# Shaping a minibinder against a MarR family regulator

The target is a MarR family transcriptional regulator from Burkholderiales. The site is a mostly helical surface with a short connecting loop, where nonpolar patches lie among several arginines.

Target sequence: MDTSHAKKNPVRQGVLDDVVGYHVARARVTTQAMFLRHVGQPLELRPVDYSLLMLLDANTRLTPKQLAQALALSAPNLTIMLDRMQERGLIERIRSETDRRSQHVLLSSAGRALTDQALARTPAMEADLDGALSRAERAMLIELLDKVARHQVGAAD

Starting minibinder, 67 residues: MNVFEELKELLPNWSDEFVEEYLRDEFDFYNSIYGGDQEGSDLSKEELIAALDEMHPFLKEILRRAR

The two are predicted to dock like this:
Amino acid sequence: MDTSHAKKNPVRQGVLDDVVGYHVARARVTTQAMFLRHVGQPLELRPVDYSLLMLLDANTRLTPKQLAQALALSAPNLTIMLDRMQERGLIERIRSETDRRSQHVLLSSAGRALTDQALARTPAMEADLDGALSRAERAMLIELLDKVARHQVGAAD
Amino acid sequence: MNVFEELKELLPNWSDEFVEEYLRDEFDFYNSIYGGDQEGSDLSKEELIAALDEMHPFLKEILRRAR
């Protein structure tokens, strides 16, 4: 059991209590640890590799542009990642049916097998938060984080 | 122990190269937050480890919680 329930925090946070970015950075410590424990360690996947596999599972195939946007990666970094995943034999690239000049990225049979293993471990990973969040709190947190992620900086000004 | 050695203990089936790539991702994440024009790919392995050891509070805590 985590002894943090003792509620002893000698450090005052001051204005940081109201700084969303501070709380996101601290929350990331937990979610990264959850990932490493449940998925990274047994399967040799970085968080971004896992996300790529999950996107391809949910969409069957995507263009590199769609992947870069969904993963919030620059085009060069996505290219490097795709090259490595293809070298591992986990993805294939084929001509788009809707735009013959573009490529689609999809899972290979080996990529499907690894994705299935990662999918099997995902419920236990996410259940790590059950000790901290109710089902309703979890749903609301996801909704709010998605809203923040989609916000265009400076749009209200 | 430095962050590389701690990761290898936590993730014994990860190759040294894969651990190094994870650390470069972490460096780029922290660098994007704290403002710098240096990328993880610009650093040698030893420079990368030294830089992350100085920023180790978040990374060390990730490793502690992942055990």

The binder's first loop and helix 2 sit against the target stretch from Leu36 to Pro47, with helix 2 also reaching target Arg28 and Arg84. Binder helix 4 lies along target Val29 and Ala33. All structures and outcomes here are computed predictions, and no binding has been measured.

## 1. R65L

What does R65L, in binder helix 4, do to binding? Very little, by prediction, so the starting design remains the current lead.

Binder Arg65 rests on target Val29 and hydrogen-bonds to Thr30. Leucine gives up both contacts and meets target Ala33 instead, apparently an even trade.

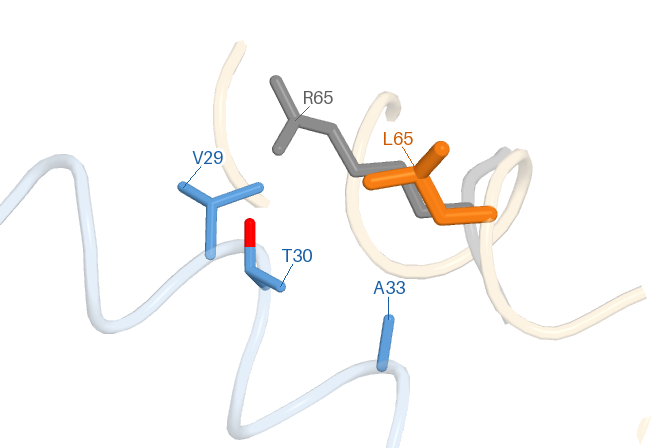
R65L beside target Val29, Thr30 and Ala33, with the old side chain gray, the new one orange and target residues blue. Each close-up shows one of several predicted models, with close polar atoms joined by dashes; the discussion ignores those that don't recur across predictions.

## 2. P12H/F18Y

Does P12H/F18Y push affinity up or down? Down, in the prediction, and the variant is dropped.

Binder Pro12 has no lasting target contact, while Phe18 in helix 2 lies against target Glu44, Leu45 and Arg46. The variant cannot be placed reliably, so its contacts are unknown. A looser loop or a poorly accommodated hydroxyl could each be responsible.

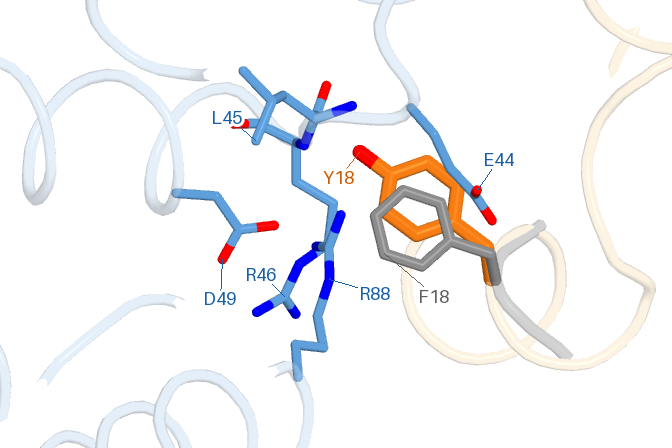
F18Y near target Glu44, Leu45 and Arg46, with the variant laid onto the earlier pose.

## 3. N13Y/D25G

Does N13Y/D25G damage binding? It does; predicted binding suffers, and the current lead stays.

Binder Asn13 only grazes target Gln41, Pro42 and Glu44, but Asp25 forms a salt bridge with target Arg46. Glycine removes that charge and tends to destabilize helices. This is a plausible cause, although no dependable pose emerges and the tyrosine may share the blame.

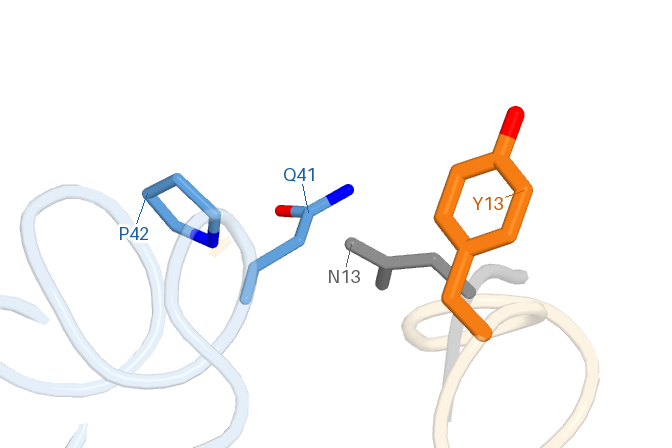
N13Y beside target Gln41 and Pro42.

## 4. F18L/F29Y

What consequence does F18L/F29Y, in helix 2, have for binding? Modelled binding becomes stronger, and this variant becomes the current lead.

Binder Leu18 keeps phenylalanine's contacts with target Glu44 and Arg46 but lets go of Leu45. Binder Tyr29 leans on target Arg28, as Phe29 does. Nearby, target Gln41 exchanges a hydrogen bond to the binder's Leu10 backbone for one to Asn13. This comparison cannot divide the credit between the replacements.

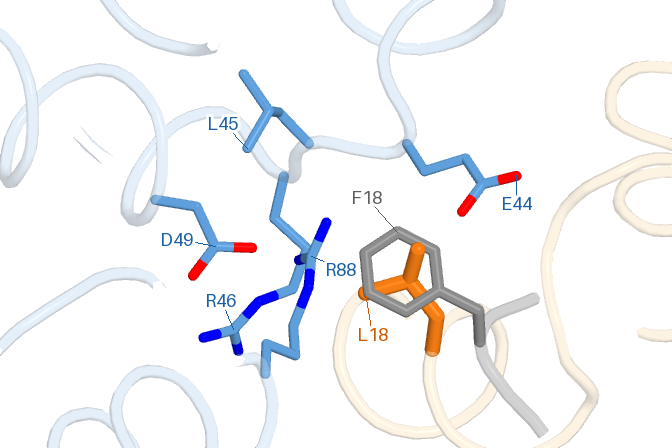
F18L beside target Glu44, Leu45 and Arg46.

## 5. L18Q/E21D

Which way would you expect L18Q/E21D to move affinity? Predicted affinity falls, so the pair is set aside.

In the current lead, Leu18 touches target Glu44 and Arg46, and Glu21 forms salt bridges with target Arg46 and Arg84. The variant has no trustworthy placement. Polar glutamine may be a poor substitute for leucine's nonpolar surface, but its effect is not separated from that of the shorter acid.

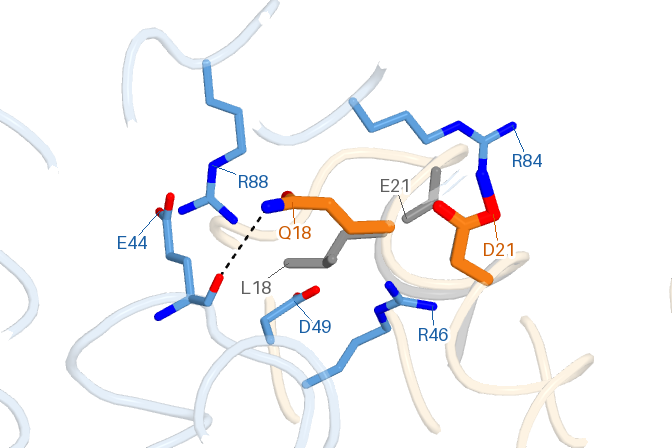
L18Q/E21D near target Glu44, Arg46 and Arg84.

## 6. F58D

Is F58D, in helix 4, harmful to binding? It isn't; computed binding improves, and Asp58 is carried forward.

Binder Phe58 contacts target Ala25 and Val29, whereas aspartate keeps only Val29. The contacts do not explain the gain. Added negative charge may suit this arginine-rich site, though no new salt bridge appears.

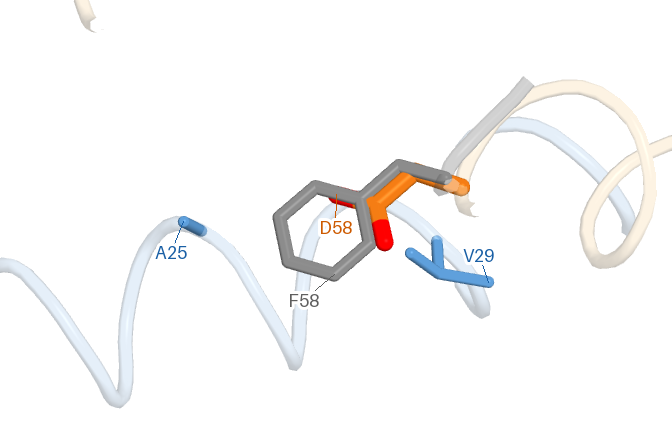
F58D beside target Ala25 and Val29.

## 7. Y29F

What happens to binding with Y29F? It is predicted to weaken, so Tyr29 stays.

Both rings rest against target Arg28. Only the hydroxyl differs, which suggests that it helps, perhaps by suiting the polar surroundings of an arginine. No specific hydrogen bond accounts for the difference.

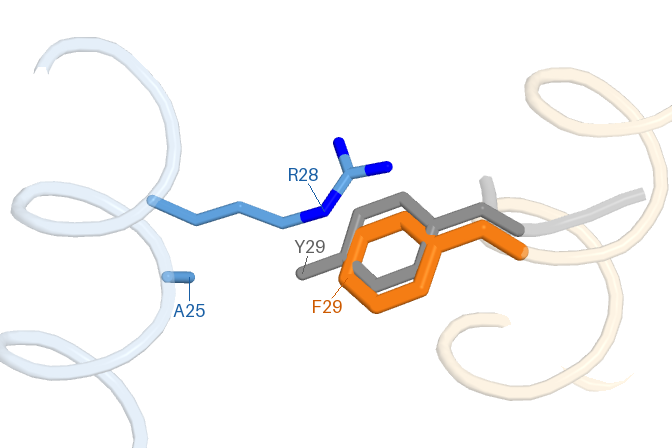
Y29F beside target Ala25 and Arg28.

## 8. D25N/Y29H

Does D25N/Y29H raise affinity or lower it? It lowers predicted affinity sharply, and neither replacement is kept.

Binder Asp25 pairs with the charge of target Arg46, while neutral Asn25 only brushes Arg46 and Val48. Binder His29 preserves the contact with target Arg28 and adds a hydrogen bond to it. The lost salt bridge is the likelier cause, in keeping with the earlier D25G variant, but neither variant isolates it.

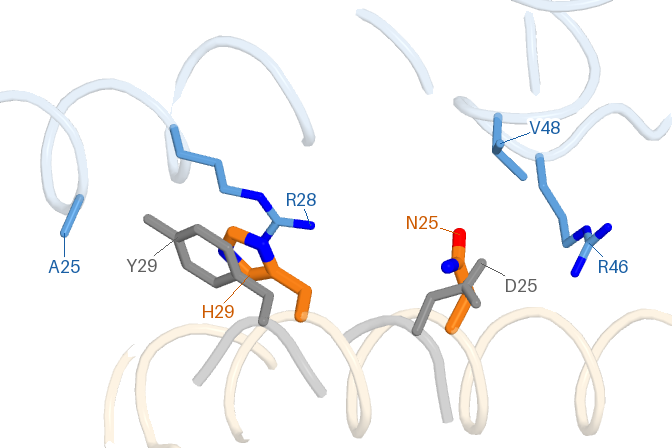
D25N/Y29H with target Arg28, Arg46 and Val48.

## 9. E21D/Y29F

Does binding suffer with E21D/Y29F? It doesn't; modelled binding is about the same, and the current lead is retained.

Binder Asp21 keeps glutamate's salt bridge to target Arg84 and its contact with Arg46, and Phe29 still meets target Arg28. Binder Glu17 gains its own salt bridge to Arg84, while approaching the like charge of target Glu87. Since Y29F alone is unfavorable, E21D may be offsetting it.

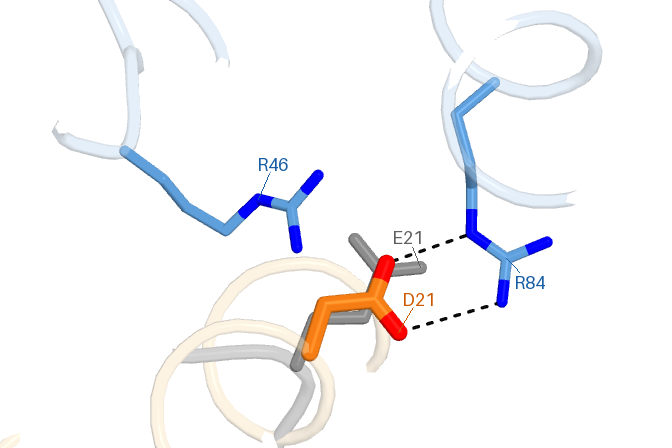
E21D beside target Arg46 and Arg84.

## 10. W14H/E26W

How does W14H/E26W affect binding? Predicted binding becomes far weaker, and the variant is discarded.

From the binder's loop, Trp14 spreads over target Leu36, Gly40, Glu44, Leu45 and Arg46, and hydrogen-bonds to the Gly40 backbone. Binder Glu26 forms a salt bridge with target Arg28. The variant yields no reliable pose, but histidine offers less surface and tryptophan has no charge, so either replacement could be costly.

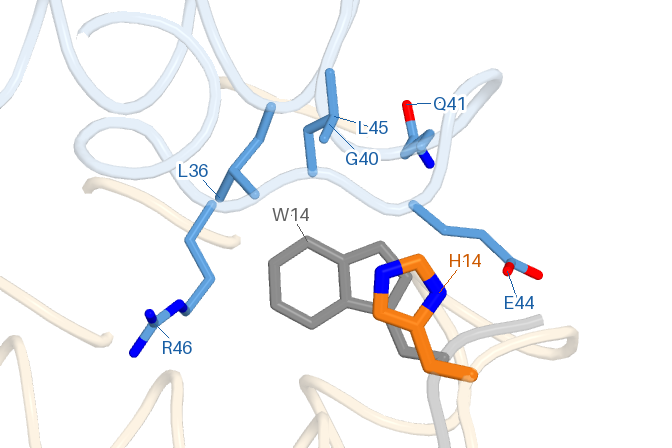
W14H among target Leu36, Gly40, Glu44, Leu45 and Arg46.

## 11. E21D

In your view, does E21D alone push affinity up or down? Up, by prediction, and it joins the current lead.

Like glutamate, binder Asp21 touches target Arg46 and Arg84 and forms a salt bridge with the latter. Binder Glu17 again engages Arg84, despite the nearby target Glu87. The shorter side chain may leave room for both acids to share that arginine. In hindsight, L18Q looks like the liability in variant 5.

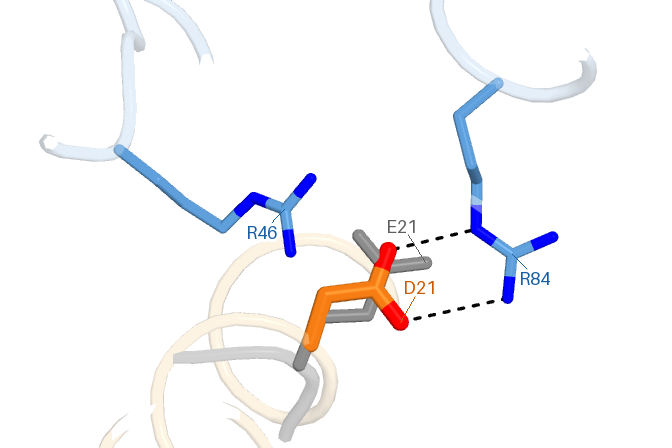
E21D with target Arg46 and Arg84.

## 12. L23M

Does L23M impair binding? No; predicted binding holds steady, and Leu23 stays.

Although this position belongs to binder helix 2, neither leucine nor methionine makes a lasting target contact. The target probably sees much the same surface.

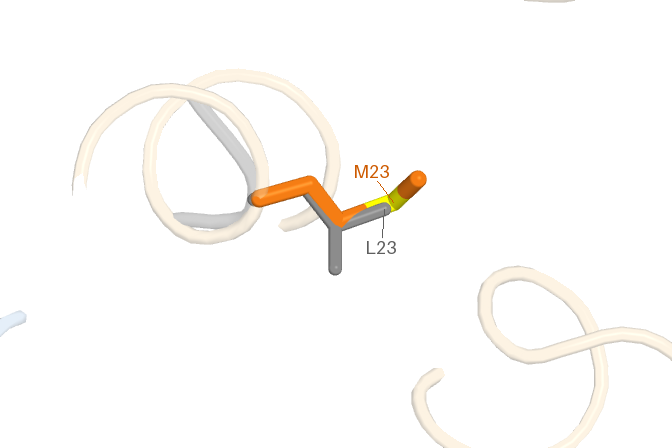
L23M, with no target residue close enough to be drawn.

## 13. A51S

What consequence does A51S have for binding? Essentially none is predicted, and the replacement is not adopted.

Position 51 lies in binder helix 3, away from the interface. Neither residue engages the target, so serine's hydroxyl presumably has nothing to add there.

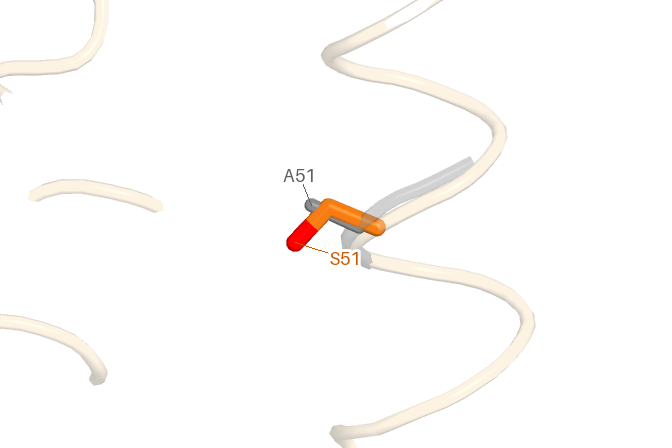
A51S, with no target residue near enough to show.

## 14. W14I/A66Y

Does affinity rise or fall with W14I/A66Y? Computed affinity falls steeply, and the current lead stands.

The binder shifts on the target. Its Ile14 touches target Leu36 and Gln41, with a backbone hydrogen bond to Gln41, but lacks tryptophan's hold on Gly40 and on Glu44 through Arg46. Binder Asn13 rearranges its bonding to Gln41, and Glu17 loses its packing against target Arg84.

In helix 4, binder Ala66 touches only target Ala33, while Tyr66 also reaches Met34 and Arg37 and hydrogen-bonds to Asp128. Extra contacts evidently guarantee nothing. Losing tryptophan is a likely cause of the decline, though the bulky tyrosine could also displace the binder.

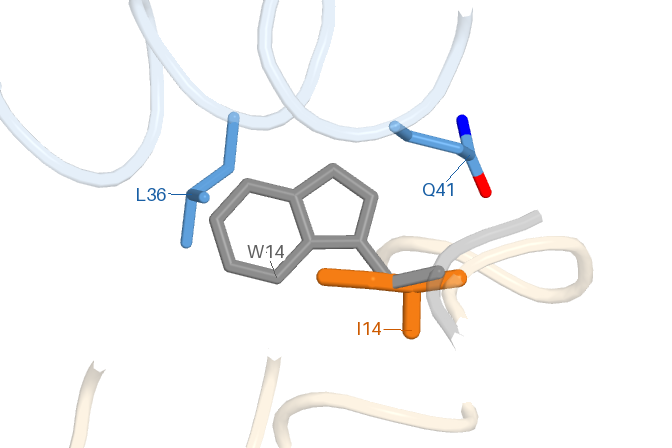
W14I beside target Leu36 and Gln41, with the old binder laid onto the new pose.

## 15. Y30D

Would you expect Y30D to damage binding? It does in the prediction, so Tyr30 is retained.

Binder Tyr30 only skims target Arg28, and aspartate makes no persistent contact despite its complementary charge. So small a contact change explains little. The ring may support the binder's own fold, or aspartate may destabilize helix 2.

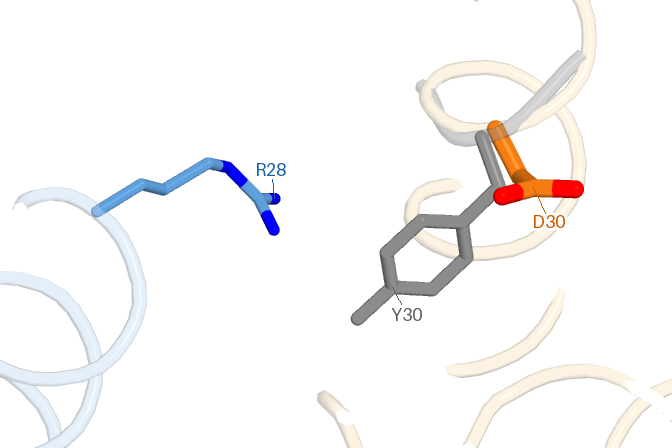
Y30D near target Arg28.

## 16. L18G

What does L18G do to binding? Modelled binding becomes much weaker, and Leu18 stays.

Glycine loses leucine's contacts with target Glu44 and Arg46. Binder Trp14 also parts from target Leu36, and Asn13 loses its hydrogen bonds to target Gln41, which returns to the binder's Leu10 backbone. Leucine therefore seems both to supply packing and to steady the neighboring loop.

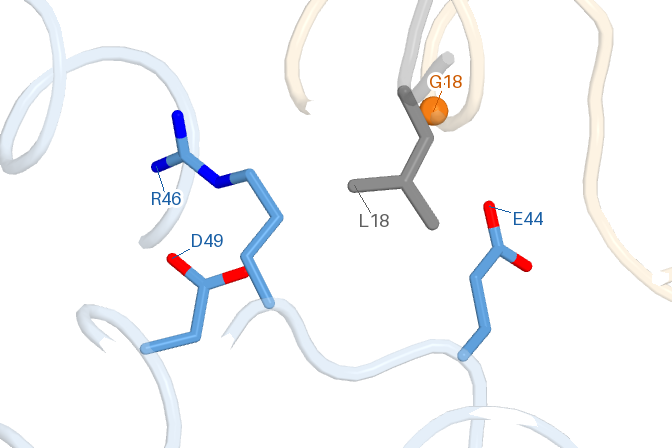
L18G beside target Glu44, Arg46 and Asp49.

## 17. N31Q/L63I

Does N31Q/L63I move affinity up or down? Predicted affinity goes up, and both replacements are kept.

Position 31 in binder helix 2 has no lasting target contact before or after. In helix 4, isoleucine loses Leu63's faint touch on target Leu36. The contacts leave the gain unexplained; either replacement might act through the binder's own structure.

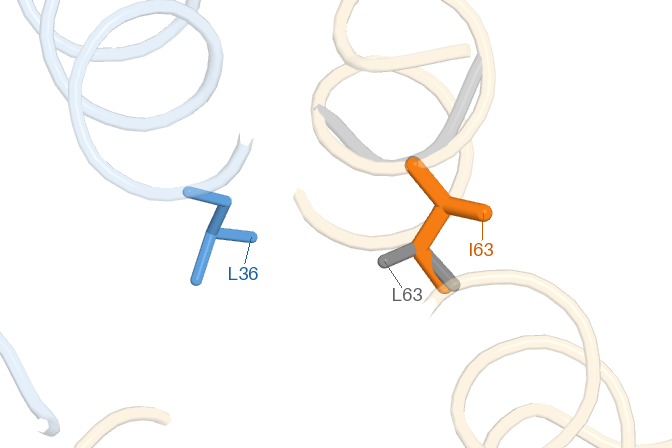
L63I near target Leu36.

## What this target wants from a binder

Variant 17 is the best design overall. It carries F18L/E21D/F29Y/N31Q/F58D/L63I and is predicted to bind far better than the start, with a confidently modelled interface.

Final sequence: MNVFEELKELLPNWSDELVEDYLRDEFDYYQSIYGGDQEGSDLSKEELIAALDEMHPDLKEIIRRAR

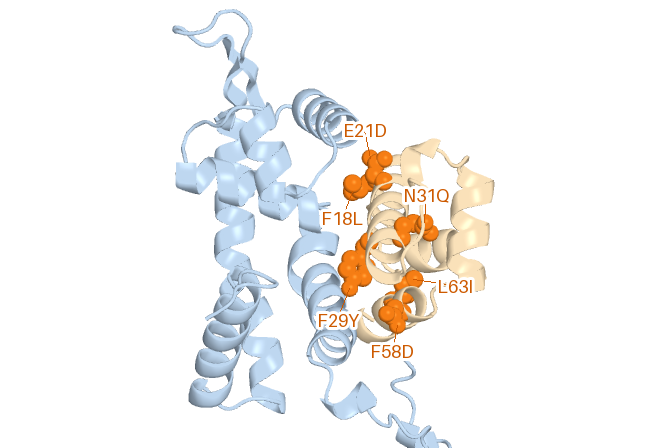
The final complex, with the target pale blue, the binder pale orange and side chains that differ from the start as orange spheres.

The predictions favor tryptophan at binder position 14, where it covers the target surface from Leu36 to Arg46 and bonds to the Gly40 backbone. Beside it, they favor a medium-sized nonpolar residue, leucine, at 18, with binder Asn13 hydrogen-bonding to target Gln41.

Along helix 2, they favor acids facing the target's arginines: Glu17 and the short Asp21 at Arg84, Asp25 at Arg46, and Glu26 at Arg28. Against Arg28, tyrosine at 29 is preferred to phenylalanine. In helix 4, binder Glu61, Ile62 and Ala66 cover the patch around target Val29 and Ala33. Position 65 accepts arginine or leucine, and 58 does better with aspartate than with phenylalanine.

The predictions argue against glycine at binder position 18 and aspartate at 30. They also disfavor smaller residues at 14, glutamine at 18, and losing the acids at 25 or 26, although that evidence comes only from paired replacements.